User: The target is an acetyltransferase from Micrococcales, possibly a single domain of it.

Target sequence: MEFPSQISIGNNVFLNRGTLLTARAPISVGDDCLIGPYSIVNSGDHSFDTLDTPIRKQKHKFSAISIGRDVWIGAHVTILRGVTIGDGAVIAAGSVVRDDVSPKTVVAGVPARPVKLRGE

Starting minibinder: MLDVLEIPERVPPPPDVPLSEFTERVRERLERRLEELSRETPYVFTPELEEYTENGVEEVAIGVRVNRKQ

The predicted pose of the binder on its target:
């Protein structure tokens, strides 16, 4: 017996206080991830493509989020719809991730940008 | 069924309750809720709590370790 579920989590994943995963499209989190406090992973958005209609009446946009294995997401991070975070990536605290993150890459900022490779 | 997963915020103890006693109360309550969630999903959710003191303010920080059922 199976329930439909849009959140898929691997083994040994730590979710810290205040963290929220909201799946309007699938969200996957690989093994051994650490997600810091007050971080948000949200696979949906409101559209604001037109000016003639209030935003609350416009379409939603949904796109899957994929977080690889051995990813460290810092505190107060926002992961936006459609993002793929490669294995071993590090997301610095306070970042807003709107673009894909290559494996083993450390990103920071709003919007998040690569700052170095892990281990360097 | 698991379309939203939200981890609670940290919780301060009542002023007349030792931090360690309050932490155990929080753990017991959280364990019951997580057991219910585990029964409905392919996961085992384990609370991991940390007693936290900052500037004389005591709180219990809440985290959850997730593993798939064997």
């Amino acid at each position: 017996m199976e329930f439909p579920s849009q959140i898929s989590i691997g083994n040994n994943v730590f979710l810290n206080r205040g963290t929220l995963l909201t799946a309007r499209a699938p969200i996957s989190v690989g093994d051994d991830c650490l997600i810091g406090p007050y971080s948000i992973v949200n696979s949906g958005d409101h559209s604001f493509d037109t000016l003639d209609t209030p935003i609350r009446k416009q379409k939603h946009k949904f796109s899957a989020i994929s977080i690889g294995r051995d990813v460290w997401i810092g505190a107060h991070v926002t992961i936006l719809r459609g993002v793929t975070i490669g294995d071993g990536a590090v997301i610095a605290a306070g970042s807003v991730v709107r673009d894909d993150v290559s494996p083993k890459t450390v990103v920071a900022g709003v919007p998040a940008r690569p700052v170095k490779l892990r281990g360097e | 069924m698991l379309d939203v997963l939200e981890i609670p915020e940290r919780v301060p103890p009542p002023p007349d309750v030792p931090l360690s006693e309050f932490t155990e109360r929080v753990r017991e309550r959280l364990e019951r809720r997580l057991e219910e969630l585990s029964r409905e999903t392919p996961y085992v959710f384990t609370p991991e709590l940390e007693e936290y003191t900052e500037n004389g303010v005591e709180e219990v920080a809440i985290g959850v370790r997730v593993n798939r059922k064997q």

Expert: All structures and binding outcomes here are computed, not measured.

User: In the binder, Gly63 grazes target Phe14, Leu15 and Asn16, while Arg65 hydrogen-bonds to target Asn12 and rests against it and Phe14. What about phenylalanine in place of Gly63 and leucine in place of Arg65?

Expert: The pair is predicted to be deleterious. Phe63 meets target Asn16, and Leu65 keeps the packing but cannot make the hydrogen bond, which may explain the loss.

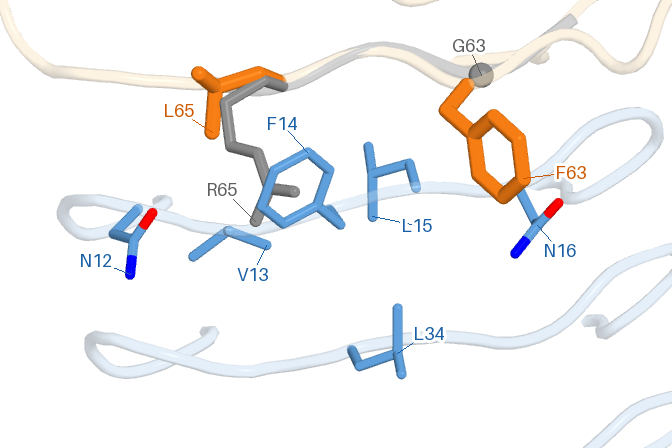
Phe63 and Leu65 near target Asn12, Phe14 and Asn16, with old side chains gray, new ones orange and target residues blue. The close-ups each come from a single predicted structure, whose polar contacts are dashed; the text counts only contacts that most of the models share.

User: What about arginine in place of Glu6, valine in place of Ile7 and proline in place of Glu48? The originals touch target Leu20, Leu15 through Thr19, and Phe14, respectively.

Expert: Predicted affinity falls sharply, and no reliable pose emerges. Proline lacks a backbone NH and could disrupt the binder's second strand, though any of the three may contribute.

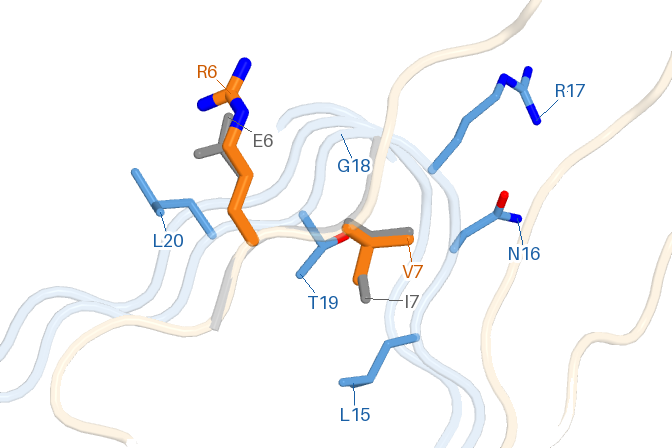
Arg6 and Val7 beside target Leu15 through Leu20.

User: And arginine in place of Val4, with glutamate in place of Pro14? Val4 only brushes target Ile7 and Leu20 through Thr22; Pro14 has no lasting contact.

Expert: This design comes out ahead in the prediction and becomes the running best. Arg4 lies against target Leu20, plausibly using its long hydrocarbon stem. Glu14 stays off the interface, but its share cannot be separated.

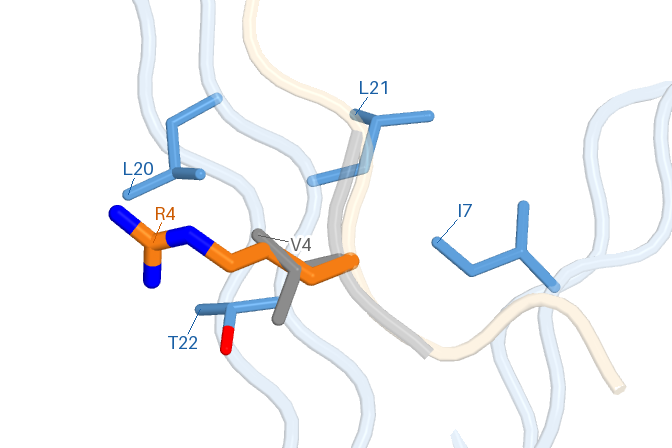
Arg4 near target Ile7, Leu20, Leu21 and Thr22.

User: Glu6 rests on target Leu20, and Glu48 on target Phe14. How about glycine in place of Glu6 and proline in place of Glu48?

Expert: They are predicted to destabilize the complex severely, leaving its arrangement uncertain. Both residues tend to weaken strands, and glycine leaves no side chain to cover target Leu20.

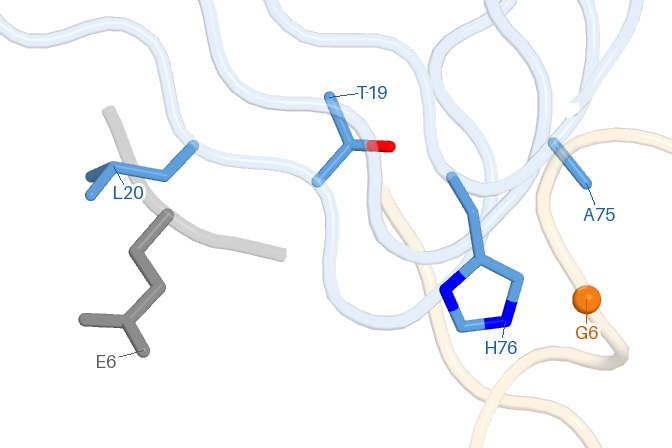
Gly6 overlaid on the earlier pose, near target Thr19 and Leu20.

User: What about glycine in place of Met1, proline in place of Arg10 and leucine in place of Tyr52? Met1 has no stable contact, Arg10 skims target Tyr38, and Tyr52 skims target Arg17.

Expert: Together they are predicted to improve binding, and all are carried forward. Pro10 packs against target Arg17, Gly1 brushes target Phe3 and Ser5, and Leu52 remains marginal. Removing a positive charge near target Arg17 may help, though no substitution is isolated.

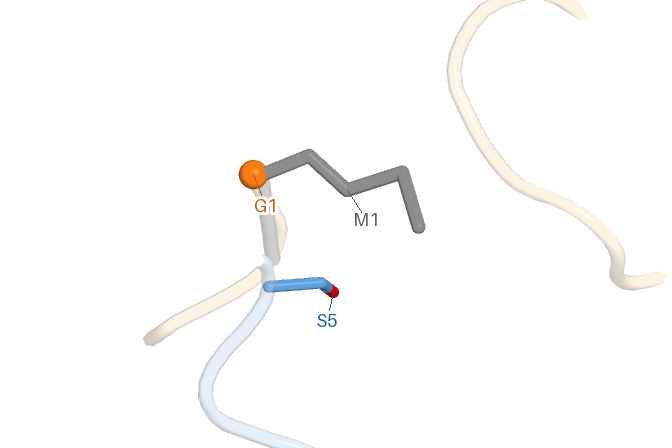
Gly1 near target Ser5.

User: Asp3 touches target Gln6 and pairs backbones with target Ala23; Glu6 contacts target Leu20. What about glutamate in place of Asp3 and aspartate in place of Glu6?

Expert: The design comes out far behind in the prediction. Charges and contacts are preserved, so they don't explain it. Aspartate's poor fit to strands is one possibility.

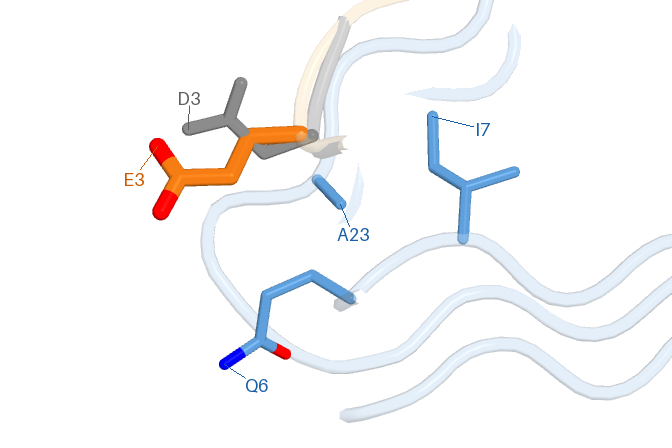
Glu3 near target Gln6, Ile7 and Ala23.

User: How about valine in place of Ile7 and serine in place of Pro8? Ile7 packs against target Leu15, Asn16 and Arg17 and bonds to the backbone of target Gly18 and Thr19. Pro8 also bonds to that glycine.

Expert: Predicted affinity drops steeply, although those contacts persist. Valine may fill the space less fully, or serine may loosen a loop that proline stiffens.

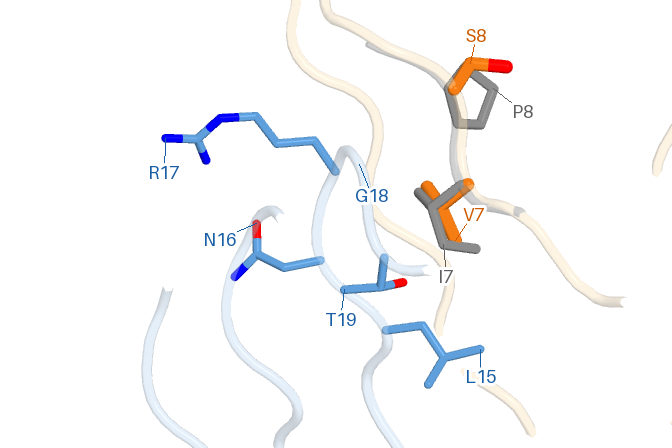
Val7 and Ser8 beside target Leu15 through Thr19.

User: What about asparagine in place of Asp3, which contacts target Gln6 and Ala23, and arginine in place of Val57, which has no steady target partner?

Expert: This is predicted to be beneficial and becomes the running best. Asn3 keeps those contacts and adds a hydrogen bond to the backbone of target Gln6. Its amide can donate to a carbonyl, unlike a charged aspartate, which may explain the gain. Arg57 stays clear of the target but could act indirectly.

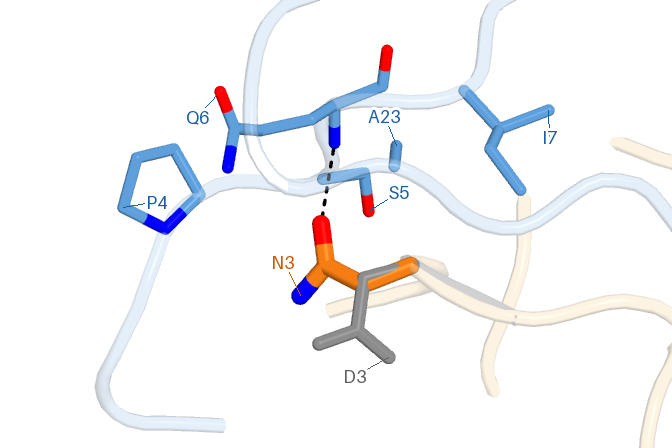
Asn3 near target Gln6 and Ala23.

User: Glu48 lies against target Phe14, and Asn67 hydrogen-bonds to the backbone of target Asn12. What about aspartate in place of each?

Expert: That is predicted to impair binding. Both contacts survive, but binder Glu9 loses a hydrogen bond to target Tyr38. The shorter Asp48 may cover the target's phenylalanine less well.

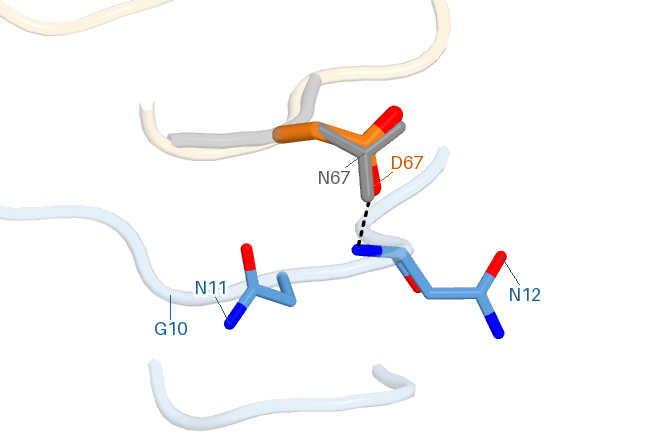
Asp67 near target Gly10, Asn11 and Asn12.

User: And glutamine alone in place of Ile7, which sits along target Leu15 through Thr19?

Expert: Predicted affinity falls a long way. Gln7 retains the contacts and binder Leu52 gains one with target Arg17, but binder Leu5 loses its packing on target Leu21. A polar amide probably suits this hydrophobic cluster poorly.

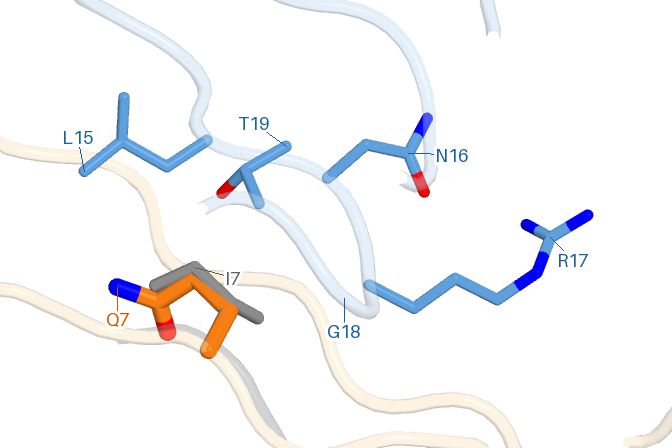
Gln7 beside target Leu15 through Thr19.

User: Pro8 bonds to the backbone of target Gly18, and Gly63 lightly touches target Phe14 through Asn16. What about leucine in place of Pro8 and isoleucine in place of Gly63?

Expert: The pair is predicted to be strongly deleterious, with no dependable pose. The loop may need proline's rigidity, or position 63 may lack room for bulk, which would also fit the phenylalanine design.

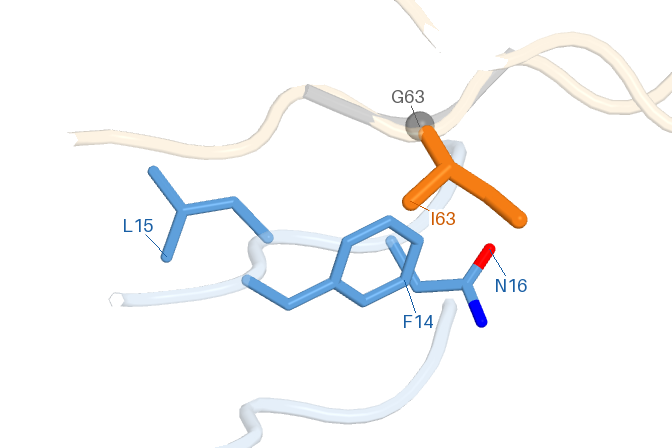
Ile63 overlaid on the earlier pose, near target Phe14, Leu15 and Asn16.

User: What about histidine in place of Leu2, threonine in place of Asn3 and leucine in place of Glu48? Leu2 hydrogen-bonds along target Ser5 through Ile7 and packs on that isoleucine. Asn3 engages target Gln6 and Ala23, and Glu48 target Phe14.

Expert: These are predicted to destabilize the complex greatly. His2 shifts to target Thr22 and Arg24, Thr3 keeps only the backbone bond to target Ala23, and Leu48 stays on target Phe14. Binder Arg4 and Tyr43 gain packing, while Glu9 loses its bond to target Tyr38. Detaching the binder's N-terminus from target Ser5 through Ile7 is a likely cost.

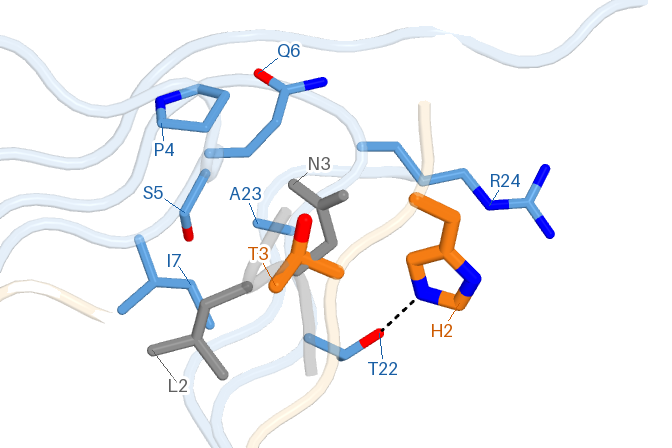
His2 and Thr3 among target Ser5 through Ile7 and Thr22 through Arg24.

User: How about lysine in place of Pro13, a loop residue with no persistent target contact?

Expert: It is predicted to stabilize the complex and joins the running best. Lys13 makes no steady contact either, though binder Arg65 gains packing on target Asn12. The effect is presumably indirect.

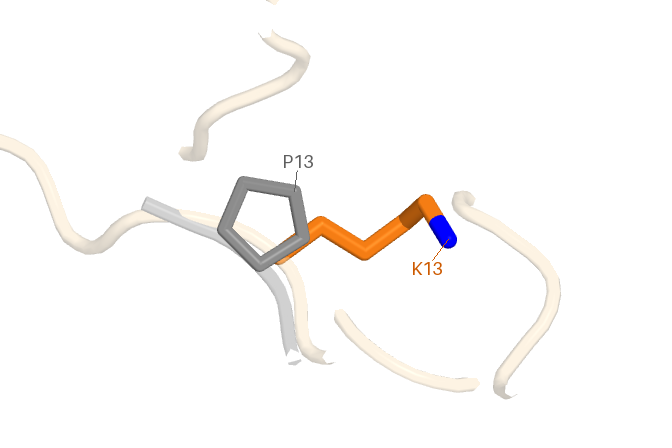
Lys13, with no target residue close enough to draw.

User: Ile62 pairs backbones with target Arg17, and Asn67 bonds to the backbone of target Asn12. What about proline in place of Ile62 and glutamate in place of Asn67?

Expert: This comes out far behind in the prediction, without a trustworthy pose. Proline probably disrupts the pairing along the binder's third strand, and glutamate lacks asparagine's hydrogen-bond donor.

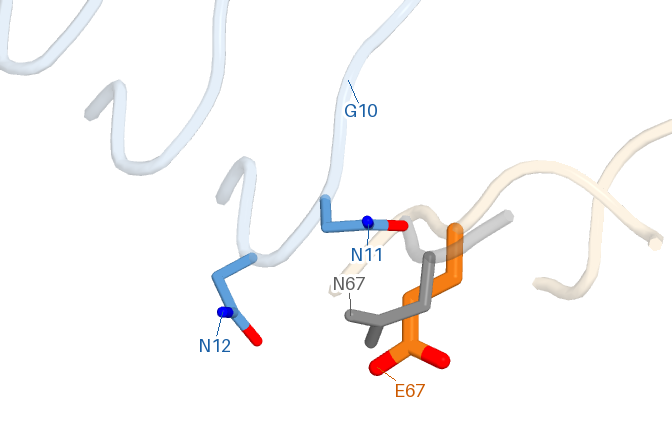
Glu67 near target Gly10, Asn11 and Asn12.

User: What about aspartate in place of both Asn3, which engages target Gln6 and Ala23, and Glu48, which covers target Phe14?

Expert: That is predicted to impair binding heavily. Asp3 loses its contacts with target Gln6, Asp48 still touches target Phe14, and binder Arg65 loses its packing on target Asn12. This fits a preference for asparagine at position 3, although Asp48 may share the cost.

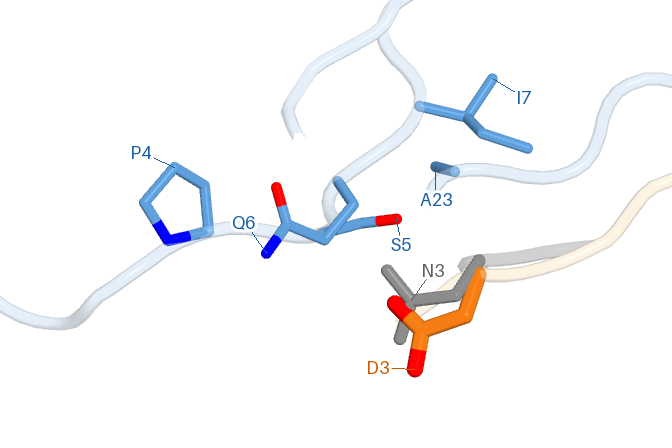
Asp3 near target Gln6 and Ala23.

User: With Lys13 now present, what about glutamine in place of Ile7, against target Leu15 through Thr19?

Expert: Predicted affinity falls here too. Gln7 keeps the contacts, but binder Leu5 again loses target Leu21, suggesting that isoleucine helps seat its neighbor.

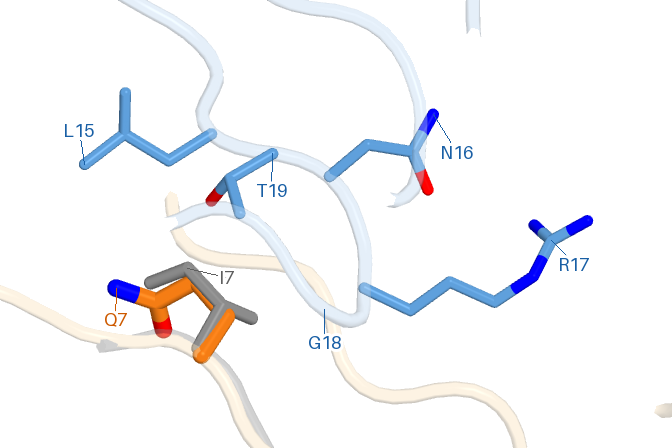
Gln7 alongside target Leu15 through Thr19.

User: What about alanine in place of Leu5, arginine in place of Tyr43 and phenylalanine in place of Arg68? Leu5 packs on target Leu15 and Leu21. Tyr43 and Arg68 both hydrogen-bond to the backbone of target Ile9; Tyr43 also packs on it, and Arg68 contacts target Gly10 and Asn11.

Expert: The combination is predicted to be highly deleterious, and no reliable pose is found. It probably sacrifices both hydrophobic packing and hydrogen bonds, in unknown proportions.

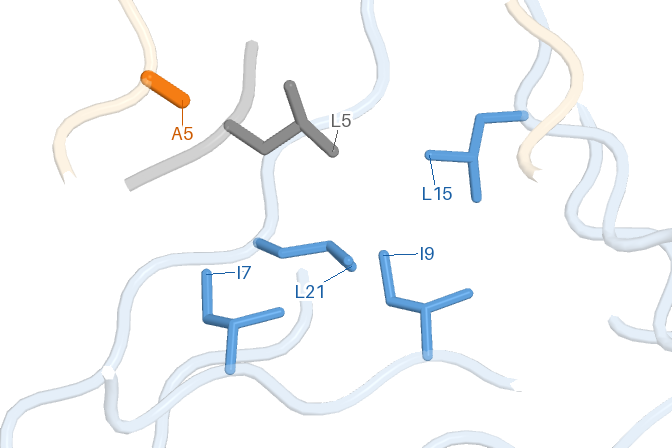
Ala5 overlaid on the earlier pose, near target Ile7, Ile9, Leu15 and Leu21.

User: Which design is best overall, and what does this target want?

Expert: The best carries Gly1, Asn3, Arg4, Pro10, Lys13, Glu14, Leu52 and Arg57. It has a confidently modelled interface and comes out far ahead of the start in the prediction.

Final sequence: GLNRLEIPEPVPKEPDVPLSEFTERVRERLERRLEELSRETPYVFTPELEELTENGREEVAIGVRVNRKQ

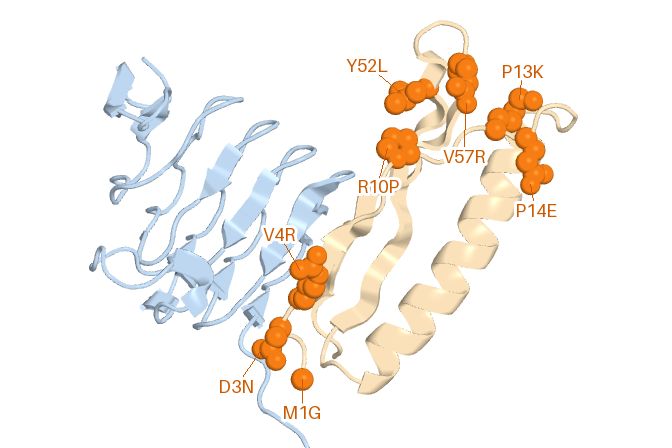
The final complex, with the target pale blue, the binder pale orange and changed side chains as orange spheres.

The predictions favor a binder that extends the target's strands through backbone hydrogen bonds. Binder residues 2 to 8 pair with target Ser5 through Ile7, Gly18, Thr19, Leu21 and Ala23, while binder Ile62, Val64 and Val66 pair along target Asn12 through Arg17.

They favor hydrophobic side chains at binder Leu2, Leu5, Ile7 and Val66, against target Ile7, Ile9, Leu15 and Leu21. Long side chains appear to suit Arg4 and Glu6 over target Leu20, and Glu48 over target Phe14. Hydrogen-bond donors fit at Asn3, Tyr43, Arg65, Asn67 and Arg68, as do prolines at loop positions 8 and 10.

The clearest thing to avoid is glutamine at position 7. With less certainty, since these came in combinations, the predictions also disfavor proline or glycine substitutions within strands, shortened side chains at 6 and 48, bulk at 63, and acids at 3 and 67.